Designing a minibinder against Anopheles AGAP008398-PA

The target is AGAP008398-PA from Anopheles: MQSLQIVFVVLLAAVSTMEQHEIAKSLAEQCRAELGGELPEDFATKMRLGDLTLDSETAKCTIQCMFAKVGFTLESGAANRDVLIAKLSKGNPTAKAEAFADVCENNEGETACDKAFSLYQCYHKNKSIFD

The starting binder is: SQFFSLDDDEIDILYEQLKETLKILESLIYFYAERIRRSGGGGESLVQDLMMLYIAMILKIIVEKLLAEFEAIIKEEAAARNNDDDDDEEEAEQ

Co-folded model of the target and the binder:
């Protein structure tokens, strides 16, 4: 009986991870289609890996579209500190989410897309805060 | 819900946990099949043993599908890393 409990815990974690992966892929494609541009076939995978060569205008604007839809950025591209802390605190101590926001919330750029790309870069550069 | 919060290590950890889970399920299937066989299908716990065997077999199918999905993600990640064109060190080798 305890062996099945372990199995169910692992299955729930694995299913949740697969759902998050599929949601991210679907959102990336939705945003690409709304913007009407081209992305590499492996865009969502490269984004998750923190690939900084995703610096085309379509890629940056897709990232902003995705971030705005989940609330990480405002329509201006500016980081939304309160949402960042709230969402990153799920599964992490709030102090770590606050430390991340302190480092990354002042994302700079000429456009909303540039600002979102700056936040994306900062996240991947600083995700060790959550170790 | 954090679509970019996962890193490679988290996928790899779950993949290894799924492989260990498959081993657990295979052990459970063997255990309950042997209990049923040794009792000649007439043991006091036959219904319970059949239920456990059936559940373990269904869960094994689910775990095998998840393993294939995680393998696909791992292959996508490996391919995405190999398609990176900004590695000039290989072109400058001597």
């Amino acid at each position: 009986m305890q062996s099945l409990q372990i199995v169910f815990v692992v299955l729930l974690a694995a299913v949740s991870t697969m759902e998050q992966h599929e949601i991210a892929k679907s959102l990336a494609e939705q945003c690409r289609a709304e913007l009407g541009g081209e992305l590499p076939e492996d865009f969502a995978t490269k984004m998750r890996l923190g690939d900084l060569t995703l610096d085309s205008e379509t890629a940056k604007c897709t990232i902003q579209c995705m971030f705005a839809k989940v609330g990480f950025t405002l329509e201006s591209g500016a980081a939304n500190r309160d949402v960042l802390i709230a969402k990153l605190s799920k599964g992490n101590p709030t102090a770590k989410a606050e430390a991340f926001a302190d480092v990354c919330e002042n994302n700079e750029g000429e456009t909303a897309c540039d600002k979102a790309f700056s936040l994306y870069q900062c996240y991947h550069k600083n995700k060790s805060i959550f170790d | 819900s954090q679509f970019f919060s996962l890193d490679d290590d988290e996928i790899d950890i779950l993949y290894e946990q799924l492989k260990e889970t498959l081993k657990i399920l295979e052990s459970l299937i063997y255990f309950y099949a042997e209990r049923i066989r040794r009792s000649g299908g007439g043991g006091e716990s036959l219904v319970q043993d059949l239920m456990m065997l059936y559940i373990a077999m269904i869960l094994k199918i689910i775990v095998e599908k998840l393993l294939a999905e995680f393998e696909a993600i791992i292959k996508e990640e490996a391919a995405a890393r190999n398609n990176d064109d900004d590695d000039d060190e290989e072109e400058a080798e001597q």

All structures and outcomes here come from computational prediction, not from an assay.

Round 1 makes the binder mutations S5Y and E77H. In the starting design, our first reference, loop residue S5 grazes target Y123, while E77 in helix 2 lies against target R48 and L49 and forms a salt bridge with R48. The pair leaves a weaker predicted binder. Y5 reaches target Y123, H124 and K127, and H77 rests on target T45 and L49. Binder F3 and F4 also change partners, so the bulky tyrosine may disturb the loop.

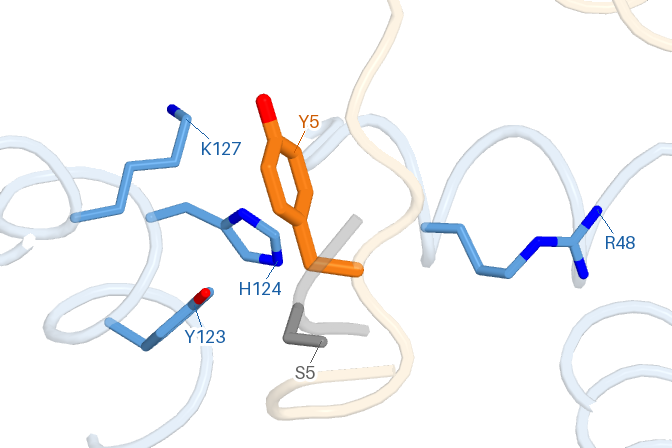
S5Y near target R48, Y123, H124 and K127, with the old side chain gray, the new one orange and target residues blue. In every panel, a dashed line is a polar contact in that particular model; the text follows the consensus of the predictions, so the two can differ.

Round 2 tries F3Y, F4Y and R81L. In the binder's loop, F3 touches target A24, L27, M66, F67 and V70, and F4 touches target F67, F72 and Y123. R81 in helix 2 meets target L49. If we introduce these mutations, we see looser predicted binding. Y3 contacts only target I23, Y4 shifts toward target A24, M66 and V70, and L81 stays on L49. This greasy patch probably accommodates the added hydroxyls poorly.

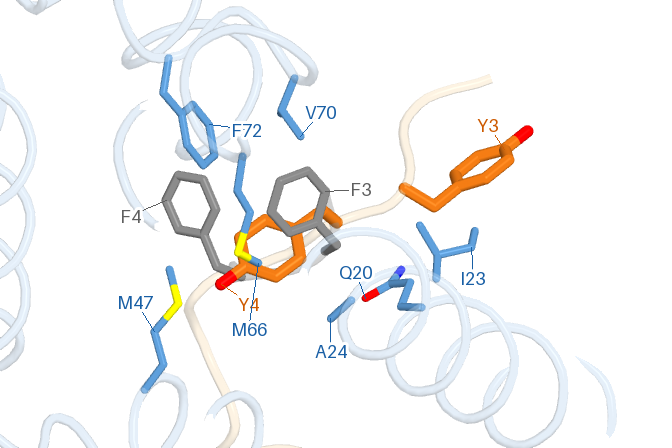
F3Y and F4Y near target I23, A24, M66, V70 and F72, with the old binder laid onto the new pose.

Round 3 makes I73V and A80G in helix 2, where I73 sits against target M18 and H21, and A80 against target K46. The predicted effect on binding is negative. V73 keeps both partners, but G80 only skims the target. Smaller side chains may fill the space less well, and glycine tends to destabilize a helix.

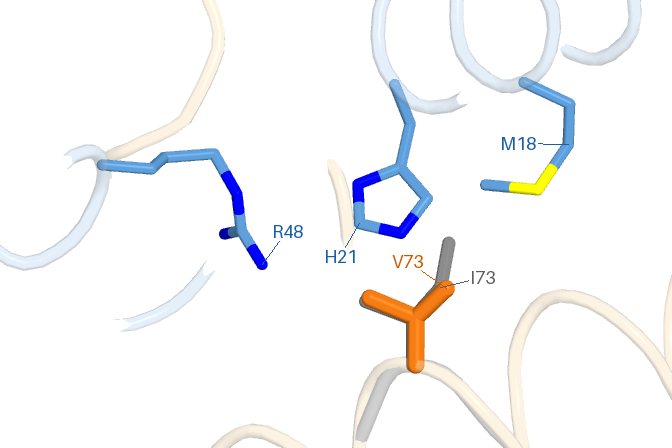
I73V beside target M18, H21 and R48.

Round 4 pairs E69Q with E76R in helix 2. E69 rests on target M18, and E76 forms a salt bridge with target K25. It would seem that the pair leaves predicted affinity lower. Q69 still meets M18, whereas R76 puts a positive charge beside K25. Turning attraction into repulsion is the likely cost.

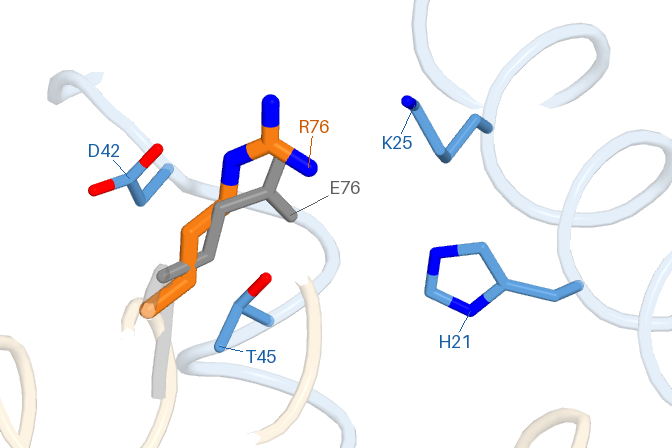
E76R beside target H21, K25, D42 and T45.

Round 5 brings Q17W, L18W and I24N to helix 1. Q17 touches target V10, L18 touches target V10 and A14, and I24 brushes target S3, I6 and V7. The computed result is a large loss relative to the reference. The binder can no longer be placed reliably, so there are no new contacts to read. Two tryptophans may be too bulky for these closely packed helices.

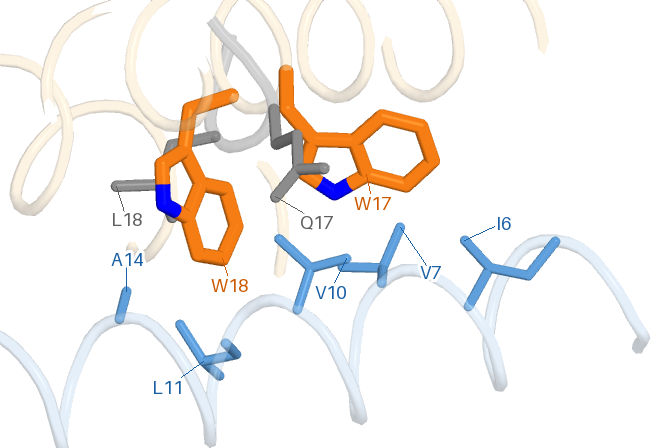
Q17W and L18W with target V7, V10, L11 and A14.

Round 6 combines F3Q, F70M and E77A. Binder F3 occupies the hydrophobic patch around target L27 and V70, F70 in helix 2 covers target A14, T17 and M18, and E77 pairs with target R48. These mutations leave a weaker binder in the prediction. Q3 hardly reaches target A24, M70 retains only target M18, and A77 only target L49. Lost nonpolar packing at positions 3 and 70 is a plausible cause.

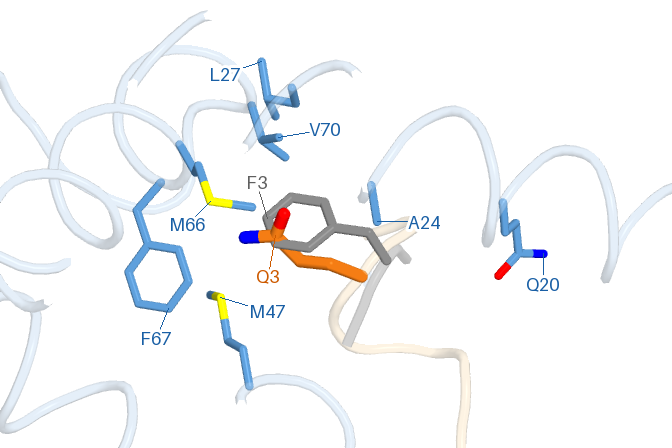
F3Q among target A24, L27, M66, F67 and V70.

Round 7 tests Q2F, L6M and I11K. Loop residue Q2 hydrogen-bonds to the backbone of target K87, while L6 in the loop and I11 in helix 1 both lightly touch target T17 and R48. With these introduced, we see far looser predicted binding. No dependable arrangement of the complex emerges, so contacts cannot explain the loss.

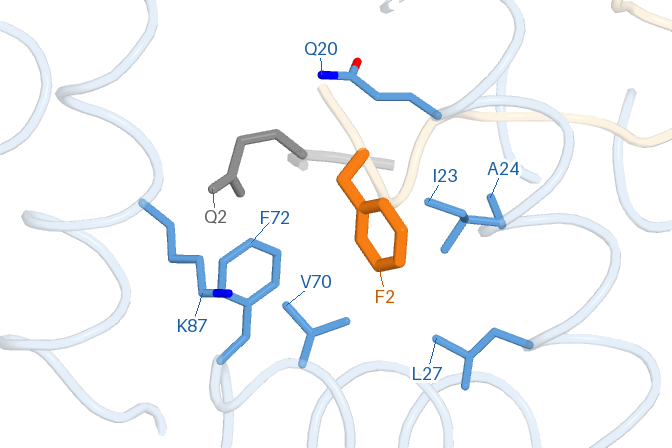
Q2F with target Q20, I23, V70, F72 and K87.

Round 8 applies F3H and E77L, again replacing the binder's ring on the hydrophobic patch and its salt bridge to target R48. The modelled effect is strongly negative. H3 makes only glancing contacts, while L77 lies on target T45 and L49. Like tyrosine and glutamine, histidine may be too polar for position 3.

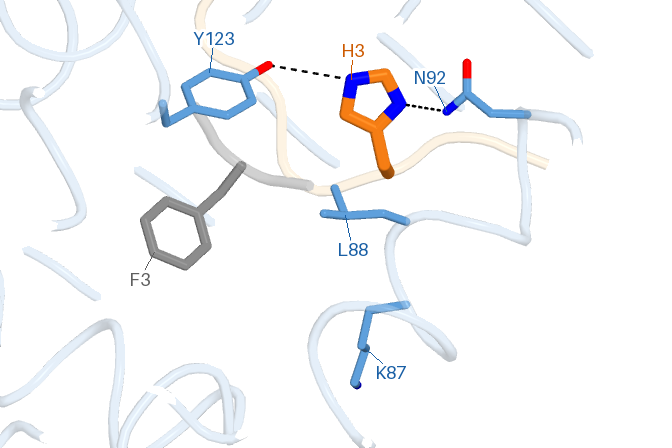
F3H near target K87, L88, N92 and Y123, with the old binder laid onto the new pose.

Round 9 tries F3L, M52L and E77I. Binder F3 and E77 have the partners just described, and M52 in helix 2 touches target L4. It would seem that the trio leaves predicted affinity higher, and all three mutations pass into the new reference. L3 nestles against target Q20, I23 and A24, with backbone hydrogen bonds to target Q20 and R48. Binder Q2 also gains a backbone bond to R48, and F4 picks up target L27 and M47. L52 scarcely meets target L4, and I77 keeps target L49. Leucine may let the loop settle differently while staying nonpolar, though its contribution is not isolated. The salt bridge at 77 is dispensable in this combination.

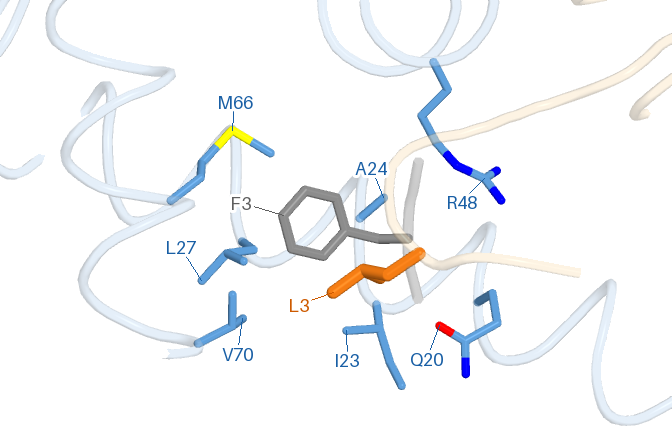
F3L among target Q20, I23, A24, L27 and R48.

Round 10 makes Q2L and L3R. Both binder residues have backbone hydrogen bonds to target R48; Q2 also bonds to the backbone of target K90, and L3 lies against target Q20, I23 and A24. The predicted result is a loss against the reference. L2 touches target Q20, R3 makes only marginal contacts, and both bonds to R48 disappear. A long, charged side chain probably cannot take leucine's seat.

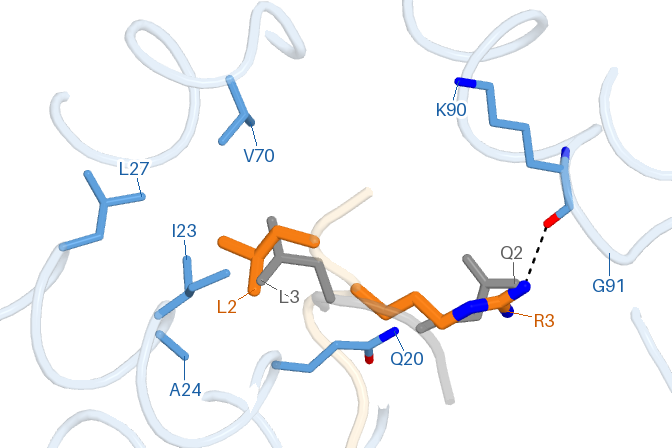
Q2L and L3R near target Q20, I23, A24 and K90, with the old binder laid onto the new pose.

Round 11 pairs L6A with L14I. Binder L6 now rests on target R48 and L49 and shares a backbone-to-backbone hydrogen bond with R48, while L14 in helix 1 touches target A13. The pair leaves a much weaker predicted binder. A6 only grazes R48, binder Q2 and L3 lose contacts too, and I14 moves to target A14 and T17. This suggests that L6 helps hold the whole loop in place.

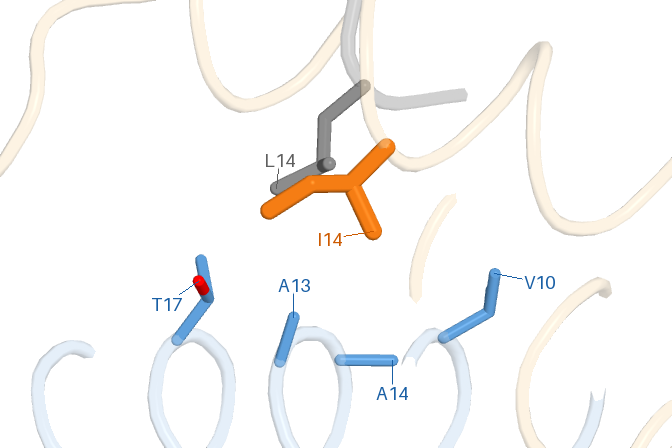
L14I beside target V10, A13, A14 and T17.

Round 12 combines L3Q, L6Q and T21I. The two loop leucines lie around target I23 and R48 respectively, and T21 in helix 1 touches target V7. If we introduce all three, we see much looser modelled binding. Both glutamines keep backbone bonds to R48, and Q6 adds another hydrogen bond, but packing against target Q20, A24 and L49 is gone. I21 adds target V10, while binder L25 and V63 lose target V7 and L11. An extra polar bond apparently cannot make up for the lost packing.

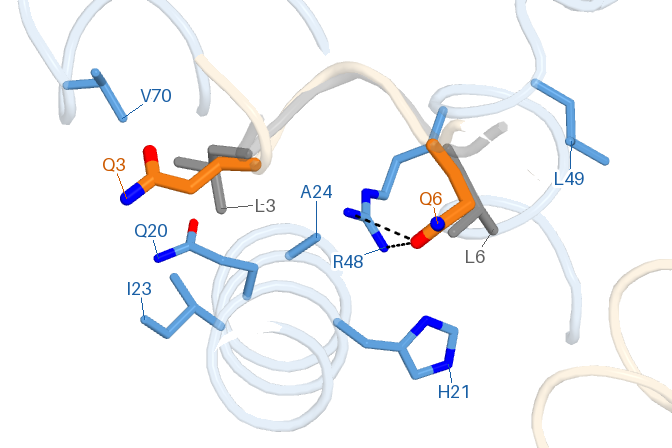
L3Q and L6Q near target Q20, I23, A24, R48 and L49.

Round 13 tests F70V and E76S. Binder F70 spans target A14, T17 and M18, and E76 bonds to target H21 and pairs with target K25. The computed effect on binding is negative. V70 has no lasting contact, and S76 trades both partners for a hydrogen bond to target T45. Each replacement is probably too short to do its predecessor's job.

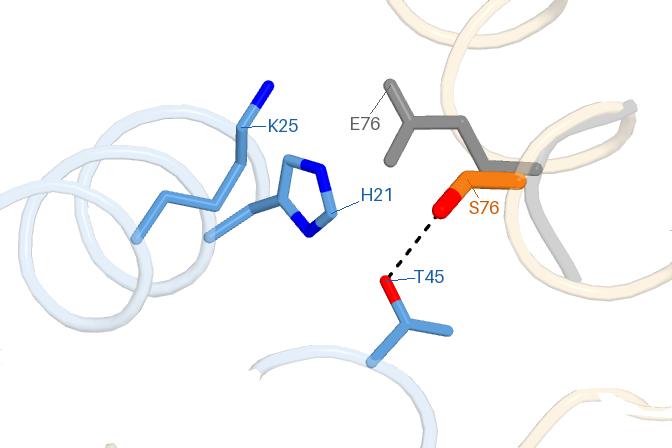
E76S beside target H21, K25 and T45.

Round 14 makes T21S and I73L, one in each helix. T21 touches target V7, and I73 touches target M18 and H21. The pair appears to leave predicted affinity higher, and this design becomes the reference. Both new residues keep the same partners, while binder I24 gains target S3 and V7, and E76 adds a hydrogen bond to target T45. Both mutations remove a branch next to the backbone, which may let the helices seat more snugly.

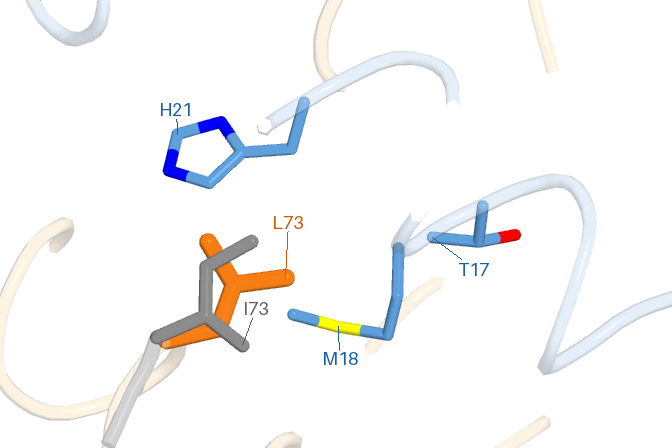
I73L beside target T17, M18 and H21.

Round 15 tries S5D, I11V and E69Q. Binder S5 has a backbone bond to target R48 and leans on target Y123, I11 brushes target T17, and E69 meets target M18. The predicted result is parity with the reference, which stays. D5 adds a hydrogen bond to Y123 and a salt bridge to target K127, while V11 and Q69 keep their contacts. Binder L3 loses its bond to target Q20, perhaps offsetting the gains. Tolerance of E69Q here points to E76R as the trouble in round 4.

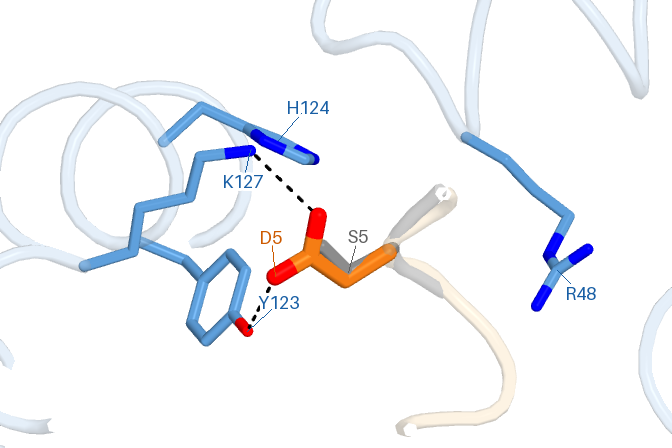
S5D near target R48, Y123, H124 and K127.

Round 16 pairs E69Q with D86L in helix 2. E69 lies on target M18, and D86 has no persistent partner. The mutations leave an about equally good predicted binder and are not kept. Q69 still touches M18 and L86 stays unengaged, so the contact at 69 probably needs no charge.

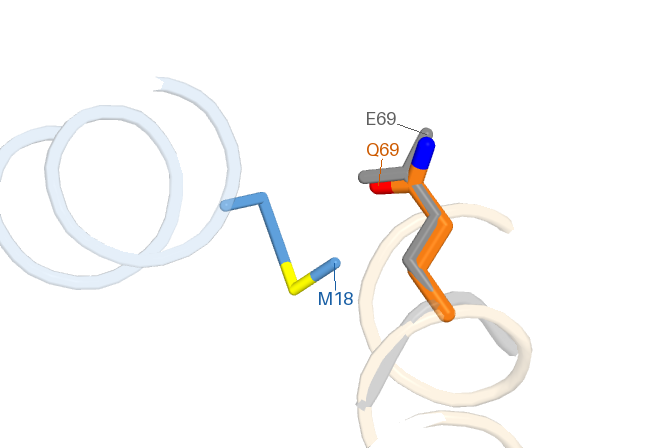
E69Q beside target M18.

Round 17 combines S5D with D84S. Binder S5 meets target R48 and Y123, while D84, late in helix 2, makes no stable contact. With both introduced, predicted binding holds steady and the reference stands. D5 again pairs with target K127, and S84 hydrogen-bonds to target D51. Such polar bonds may only repay the cost of displacing water.

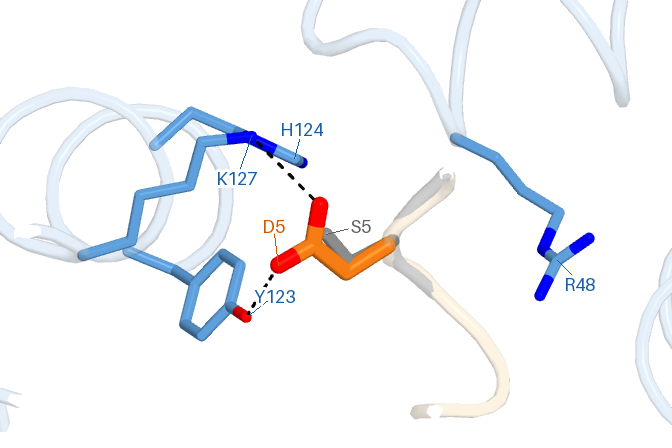
S5D with target R48, Y123, H124 and K127.

Round 18 applies Q2N, S5D and E34R. Binder Q2 and S5 have backbone bonds to target R48, and E34 in helix 1 has no regular partner. The predicted effect is neutral, so none is carried forward. N2 and D5 keep those bonds and each adds one to target Y123, and the salt bridge to target K127 returns. Binder S1 gains a bond to target Q20 as L3 loses one. The added contacts bring no evident benefit.

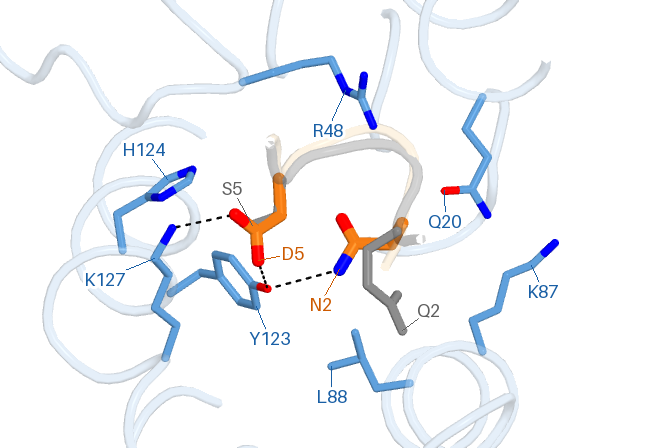
Q2N and S5D near target Q20, R48, Y123 and K127.

Round 19 tests Q2N, L3I and L14I. Binder Q2 bonds to target R48, L3 sits against target Q20, I23 and A24, and L14 touches target A13. It would seem that these leave predicted affinity where it was, and the reference is unchanged. N2 adds a bond to target Y123, I3 keeps the same packing partners, and I14 shifts to target A14. Isoleucine seems an adequate stand-in at both positions, which makes L6A the likelier cause of the loss in round 11.

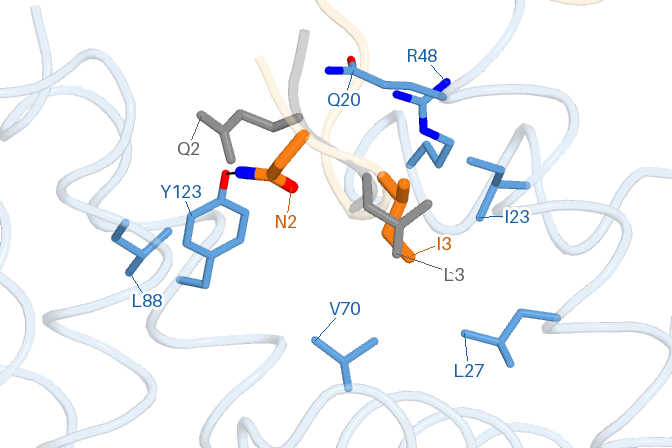
L3I and Q2N near target Q20, I23, R48 and Y123.

The best design overall comes from round 14. It carries F3L, T21S, M52L, I73L and E77I, has a confidently modelled interface, and is predicted to bind far better than the start.

Its sequence is: SQLFSLDDDEIDILYEQLKESLKILESLIYFYAERIRRSGGGGESLVQDLMLLYIAMILKIIVEKLLAEFEALIKEIAAARNNDDDDDEEEAEQ

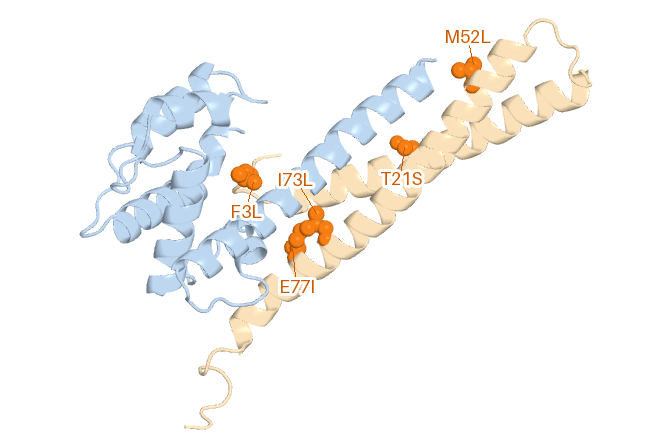
The final complex, with the target pale blue, the binder pale orange and side chains that differ from the start as orange spheres.

The predictions favor a binder whose opening loop combines nonpolar side chains with backbone hydrogen bonds to target R48, made from positions 2, 3, 5 and 6. Position 3 suits leucine or isoleucine against target Q20, I23 and A24. Position 4 suits phenylalanine among target M47, M66, F67, V70 and F72, and position 6 suits leucine on target R48 and L49. Every design with a more polar residue at one of these three positions fares worse, as do those with alanine or methionine at 6, although each carries other mutations too.

Along the helices, the predictions favor close, mostly nonpolar packing against the target's N-terminal helix. That means moderate side chains at binder 17 and 18, phenylalanine at 70 over target A14, T17 and M18, and serine at 21 together with leucine at 73. Glutamate at 76 complements target H21 and K25, and isoleucine serves at 77 on target L49. The predictions argue against paired tryptophans at 17 and 18, smaller residues at 70, 73 and 80, and a positive charge facing target K25, and they give little reward for extra polar bonds at the edge of the interface.